# A minibinder against a SAV-6107-like HEPN domain

The starting design is a 64-residue minibinder that lays two helices and a loop against a SAV-6107-like HEPN domain-containing protein from Actinomycetes. All structures and effects described here are computed, not measured, and real binding may differ.

Target sequence: MVHSILSTGGTGVPPAPVSRSAVSLVSHARSVLAEAVDAPSAAERFRLAHLSALRTAAALLAERARPASGPRRLRSAWVLIDSTAPEFSDWAAYFASGAGKREAIEAGSVNVVTSRDADDQLRAAFDFLRIVEGSLGLLAEPIAS

Starting binder: MDEDEEIVIEHVLKILRKYAKNPTMKQIERLVENALMENSLGLPVGITKERIRKVAKETLRRFQ

The binder's helix 1 runs from the target loop around Arg72 and Leu74 to the target's Glu103 and Ala104. Helix 2 crosses a helical face bearing the target's Arg47, Leu54, Arg55, Glu106 and Ala107, and the binder loop that follows reaches the target's Ser21 and Leu25. Every replacement is made in the binder, on the best sequence so far, which I call the parent sequence.

## Helix 2 and the loop that follows

The first design is Met37Phe, in helix 2, where the methionine rests against the target's Arg55. Its predicted affinity is an improvement over the parent sequence. The phenylalanine keeps Arg55 and also reaches the target's Leu25, Leu54 and Ala58. A flat, nonpolar ring probably covers this hydrophobic patch more fully than a slender methionine can. Phe37 is carried forward.

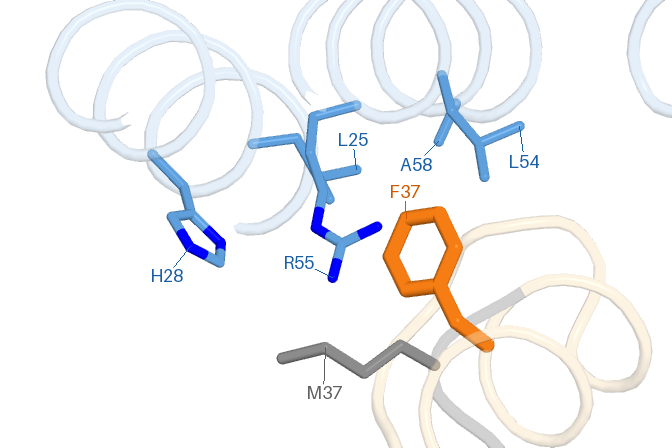
Met37Phe beside the target's Leu25, Leu54, Arg55 and Ala58, with the old side chain gray, the new one orange and target residues blue. These views use one predicted model apiece and draw its polar contacts as dashes; the text counts only contacts that most of the models share.

Phe37Gln puts a polar amide in place of the ring lying on that patch. This variant shows a large predicted loss of affinity. Glutamine hydrogen-bonds to the target's Arg55 but gives up the packing on Leu25, Leu54 and Ala58. The hydrogen bond is apparently poor compensation for the nonpolar surface left uncovered.

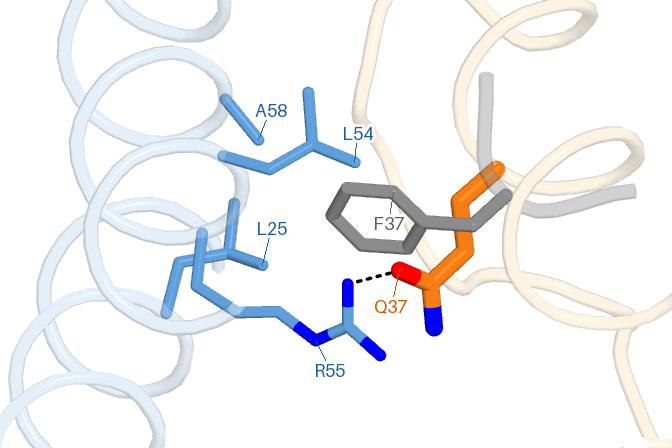
Phe37Gln with the target's Leu25, Leu54, Arg55 and Ala58.

Leu41Tyr changes a loop residue that only grazes the target's Leu80. Incorporating it is expected to reduce affinity. The tyrosine does settle against Leu80, but elsewhere the binder's Arg30 loses its salt bridge to the target's Glu44. Making room for the ring may disturb how the rest of the binder sits.

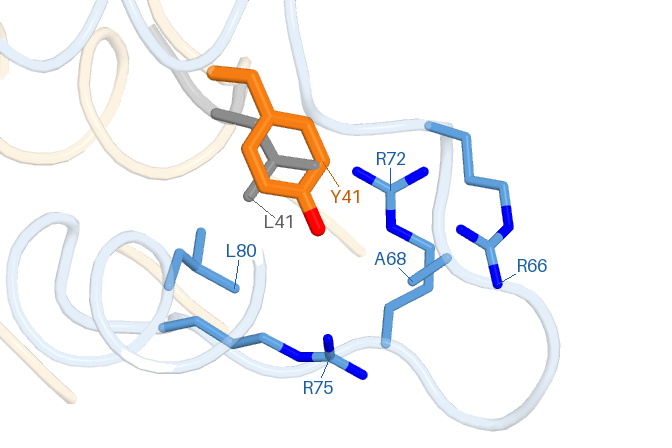
Leu41Tyr with the target's Arg66, Arg72, Arg75 and Leu80.

Glu38Tyr replaces a helix 2 glutamate that lies against the target's Leu54. In this binder, the replacement reduces predicted binding. Tyrosine keeps Leu54 and adds the target's Ala77, so lack of contact is not the obvious problem. With the target's Arg55 and Arg102 nearby, the site may prefer a negative charge.

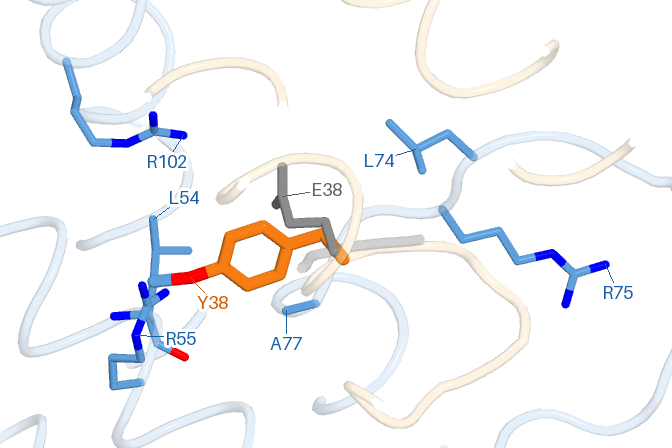
Glu38Tyr with the target's Leu54, Arg55, Ala77 and Arg102.

Leu41Thr puts a small, polar side chain at the loop position that brushes the target's Leu80. Once it is made, the binder is predicted to hold the target more loosely than the parent sequence does. Threonine also packs against Leu80, and the contacts do not explain the decline. Since tyrosine and threonine both carry a hydroxyl, leucine's purely aliphatic character may be what counts.

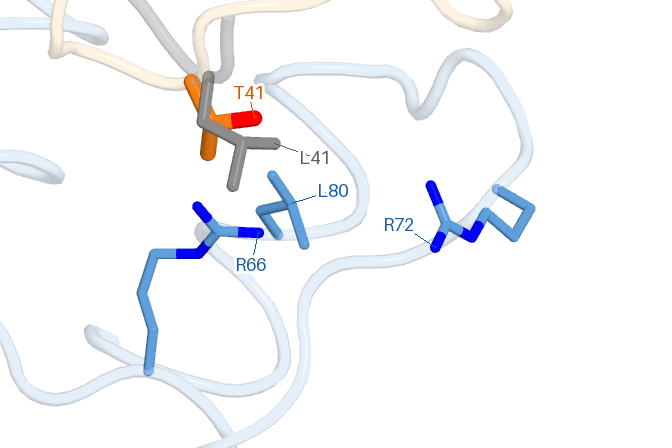
Leu41Thr with the target's Arg66, Arg72 and Leu80.

Ala20Val/Leu43Ala alters two loop residues, which in the parent sequence lightly touch the target's Ala107 and Ser21, respectively. The modelled grip on the target loosens sharply. Val20 now presses on Ala107, while Ala43 has no lasting contact. The binder's Tyr19 and Gln27 also engage Ala107, and its Arg30 meets the target's Glu106, to no net benefit. Crowding at position 20 or lost bulk at 43 could be responsible, and this design cannot separate them.

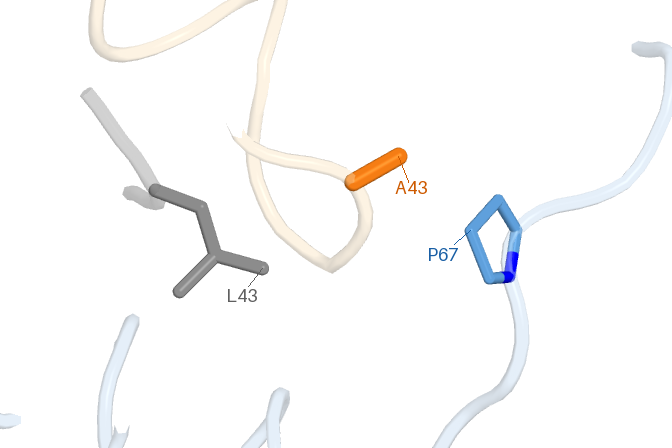
Leu43Ala near the target's Pro67, with the old binder laid onto the new pose.

## The surface around the target's Arg102 and Glu106

In Asn34Asp/Pro44Gln, the helix 2 asparagine being replaced hydrogen-bonds to the target's Glu106, while the loop proline makes no steady contact. Predicted affinity improves on the parent sequence. Asp34 lies against the target's Leu51 and forms a salt bridge with Arg102, although it also sits near the like charge of Glu106. Gln44 only skims the target's Leu25. The salt bridge is a tempting explanation, but removing a proline can also relax a loop, and neither replacement is tested alone. Both are carried forward.

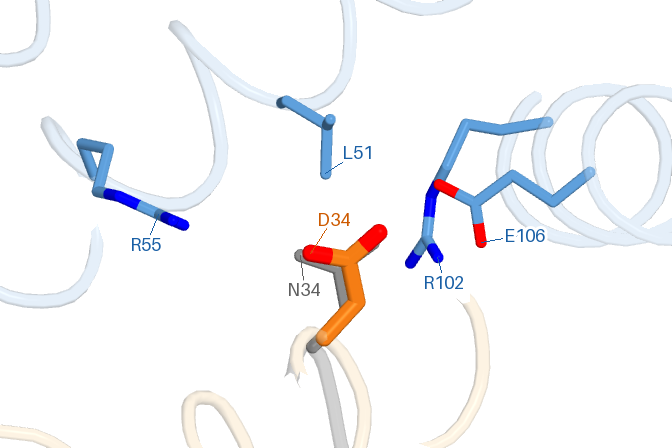
Asn34Asp with the target's Leu51, Arg55, Arg102 and Glu106.

Leu31His changes a helix 2 leucine that nestles against the target's Glu103, Glu106 and Ala107. The variant gives a large predicted loss of affinity. The complex cannot be modelled with confidence, so there are no new contacts to interpret. Leucine probably fits the alanine and the aliphatic stems of the glutamates in a way that a rigid, polar imidazole cannot.

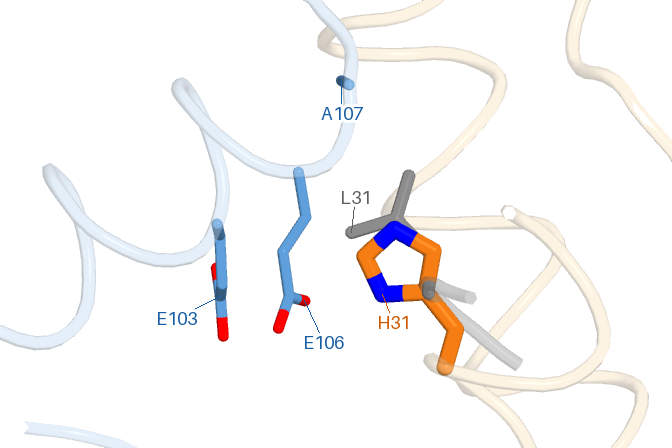
Leu31His with the target's Glu103, Glu106 and Ala107.

Arg30Asp/Asp34Leu changes two charged residues in helix 2. Arg30 lies along the target's Arg47 despite their shared charge, and Asp34 touches Leu51 and pairs with Arg102. Incorporating both replacements is predicted to reduce affinity greatly. Asp30 scarcely reaches Arg47 or Glu106, while Leu34 packs against Leu51, Leu54 and Arg102 without the salt bridge. The binder's Glu38 also loses a hydrogen bond to the backbone of the target's Ala77. Lost reach at 30 and lost polarity at 34 are both plausible causes.

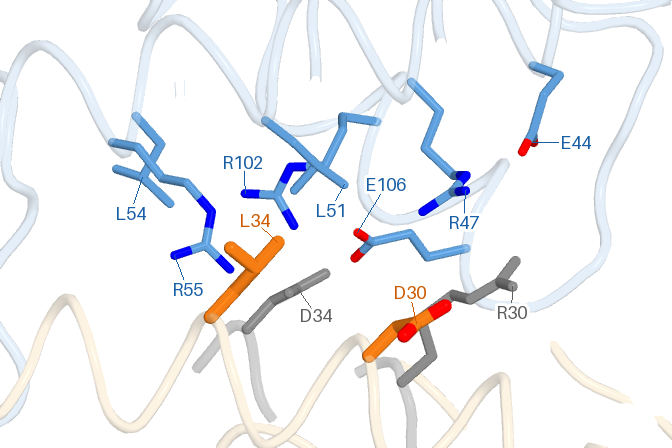
Arg30Asp/Asp34Leu with the target's Arg47, Leu51, Leu54, Arg102 and Glu106.

Ile15Glu/Gln27Tyr involves both helices. Ile15, in helix 1, leans on the target's Glu103, and Gln27, in helix 2, makes glancing contact with Glu106, Ala107 and Gly108. In this binder, the pair strongly reduces predicted binding. No reliable binding geometry emerges. A glutamate facing Glu103 would be expected to repel it, but the bulky tyrosine could also be at fault.

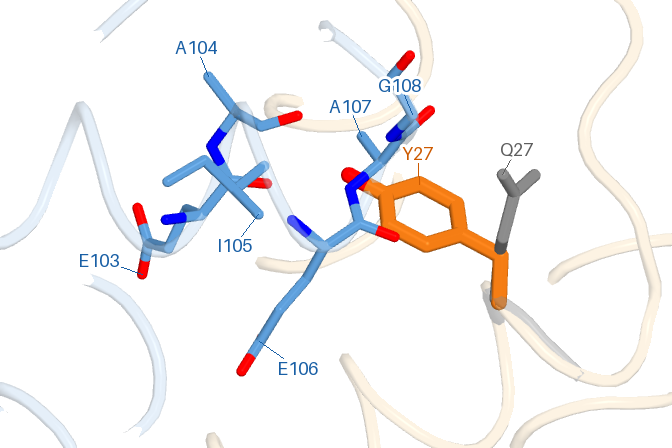
Gln27Tyr near the target's Glu106, Ala107 and Gly108, with the variant laid onto the earlier design's pose.

## The end of helix 2 and its turn into the loop

Phe37Trp enlarges the ring that covers the target's Leu25, Leu54, Arg55 and Ala58. Once it is made, the binder is expected to grip far more loosely than the parent sequence does. Tryptophan retains Leu25 and Arg55 but loses Leu54 and Ala58, probably because the indole is too large to seat there. Among the residues tried at 37, only phenylalanine reaches Leu54 and Ala58, which suggests that shape matters as much as hydrophobicity.

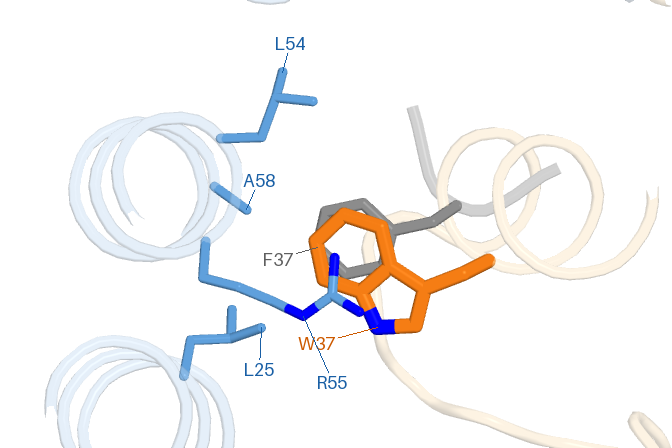
Phe37Trp with the target's Leu25, Leu54, Arg55 and Ala58.

Ala35Leu adds bulk to a helix 2 residue that just brushes the target's Leu74. The predicted grip on the target tightens. The leucine itself makes only faint contact with the target's Arg102 and Glu103, but the binder shifts as a whole. Its Asp4 now meets the target's Leu74, its Tyr19 meets Ser109, and its Glu38 bonds to Ala77 backbone to backbone, in place of the earlier hydrogen bond.

The binder's Ile7 meanwhile leaves the target's Arg73, and Asp34 gives up its salt bridge to Arg102, so that pairing is evidently dispensable in this arrangement. The gain seems to come from reseating the binder more than from the leucine's own contacts. Leu35 is carried forward.

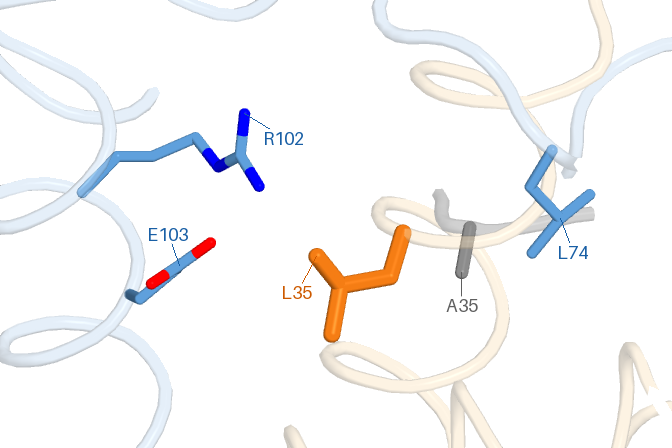
Ala35Leu with the target's Leu74, Arg102 and Glu103.

Gly42Ile introduces a branched side chain into the loop, where the glycine is only marginally in contact with the target's Ala68 and Leu80. Predicted affinity declines steeply from the parent sequence. Isoleucine packs against the target's Arg75 and Leu80, and the binder's His11 picks up Leu74. However, the Asp4 and Tyr19 contacts and the Glu38 backbone bond that came with Leu35 all disappear. The loop may need a backbone conformation that glycine adopts easily and isoleucine resists.

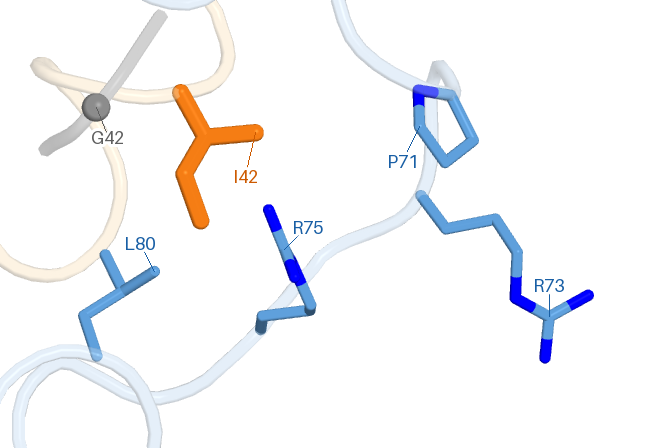
Gly42Ile with the target's Pro71, Arg73, Arg75 and Leu80.

## The rim and centre of the interface

Gln27Asn shortens the helix 2 amide that skims the target's Glu106, Ala107 and Gly108. This variant is predicted to be roughly on a par with the parent sequence. Asparagine hydrogen-bonds to the backbone of Glu106 and rests on Ala107. The binder shifts, regaining contacts from Ile7 to the target's Arg73, His11 to Leu74 and Arg30 to Glu44, while losing those that came with Leu35. The exchanges appear to cancel, and Gln27 stays.

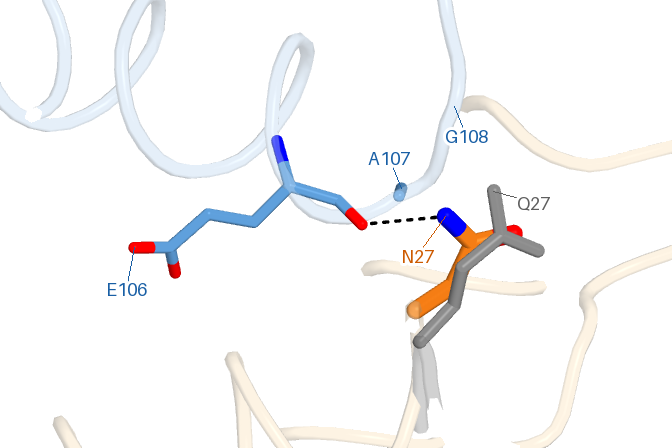
Gln27Asn with the target's Glu106, Ala107 and Gly108.

Leu43Tyr changes a loop leucine that by now lies on the target's Leu74. Incorporating it is expected to leave affinity about the same. Tyrosine lies against the target's Ala68 instead, apparently trading one nonpolar contact for a comparable one. The parent sequence keeps Leu43.

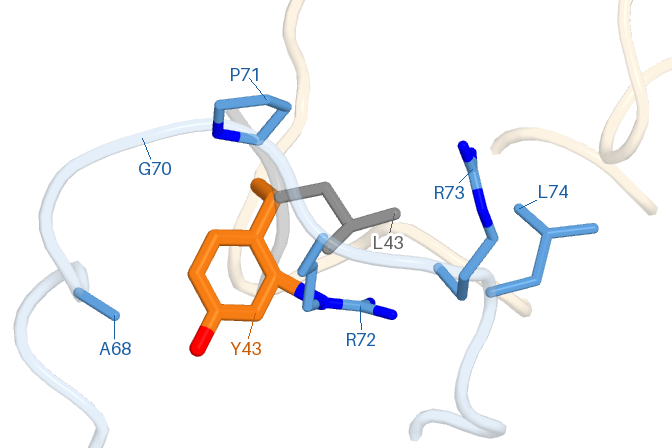
Leu43Tyr with the target's Ala68, Pro71, Arg72 and Leu74.

Glu3Asn/Ala20Val combines a helix 1 position that now has no steady target contact with the loop alanine grazing the target's Ala107. In this binder, the pair greatly reduces predicted binding. Asn3 makes no lasting contact either, while Val20, Tyr19 and Gln27 close in on Ala107, just as in Ala20Val/Leu43Ala. The recurrence makes valine the likelier cause, perhaps through crowding, although it is never tested alone.

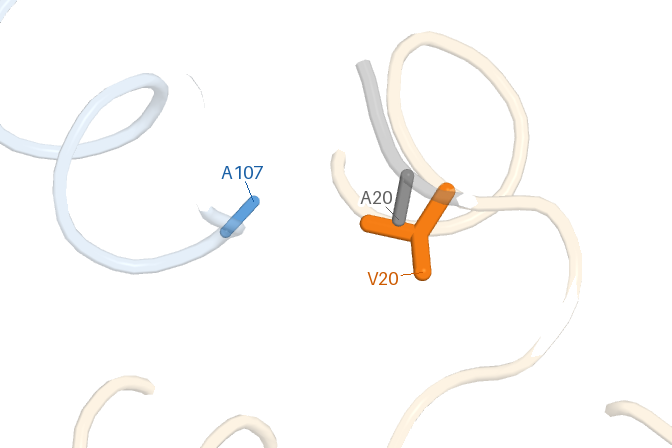
Ala20Val beside the target's Ala107.

Glu38Leu replaces a helix 2 glutamate that has become well connected. It packs against the target's Leu54, hydrogen-bonds to Trp78, shares a backbone bond with Ala77 and forms a salt bridge with Arg102, though the like-charged Glu103 is close. With this replacement, the binder is predicted to hold far more loosely than the parent sequence does.

Leucine keeps only a slight touch on Leu54. The binder shifts and Asp34 recovers the salt bridge to Arg102, but Asp4, His11 and Tyr19 lose their contacts with the target's Leu74, Glu103 and Ser109, respectively. Together with Glu38Tyr, this suggests that the site wants a carboxylate more than hydrophobic bulk.

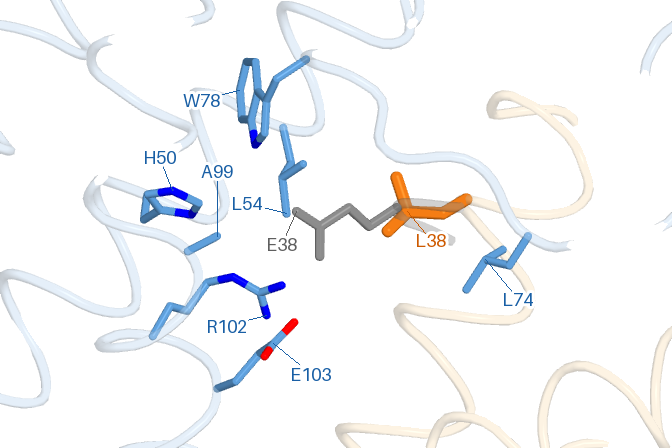
Glu38Leu with the target's Leu54, Trp78, Arg102 and Glu103.

## The complex as a whole

The best design carries Asn34Asp/Ala35Leu/Met37Phe/Pro44Gln. It is predicted to bind far better than the starting design, and its interface is modelled with confidence.

Final binder: MDEDEEIVIEHVLKILRKYAKNPTMKQIERLVEDLLFENSLGLQVGITKERIRKVAKETLRRFQ

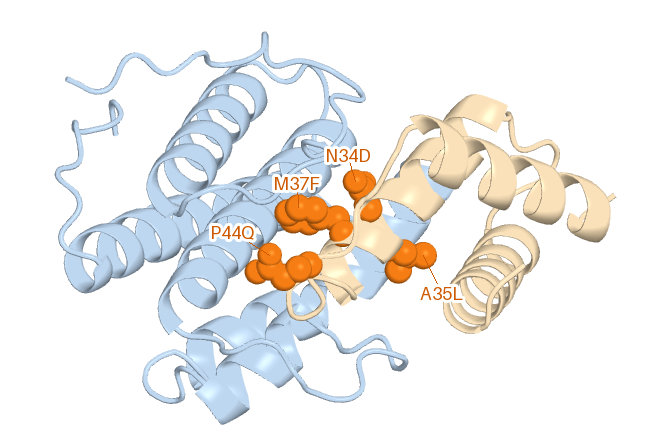
The whole final complex, with the target pale blue, the binder pale orange and the side chains that differ from the start as orange spheres.

## What this target wants from a binder

The predictions favor an interface carried by helix 2. Position 37 does best with phenylalanine over the target's Leu54, Arg55 and Ala58, and position 38 with glutamate reaching Trp78 and Arg102. Position 31 prefers leucine against Glu103, Glu106 and Ala107, while leucine at 35 seems to help set the binder's orientation. In the loop, the predictions favor Gly42 and Leu41, the latter finally resting on the target's Ala58, Leu61 and Ala77.

Support for Ile15, Ala20, Arg30, Asp34 and Gln44 is less direct, because each is changed only alongside another residue. There is some latitude at the rim, where asparagine serves at 27 and tyrosine at 43.

The predictions argue against a polar or oversized residue at 37, loss of the carboxylate at 38, histidine at 31, tyrosine or threonine at 41, a bulky branched residue at 42 and, probably, valine at 20. Added local contact is a poor guide on this target, since several replacements that gain it are still predicted to weaken binding.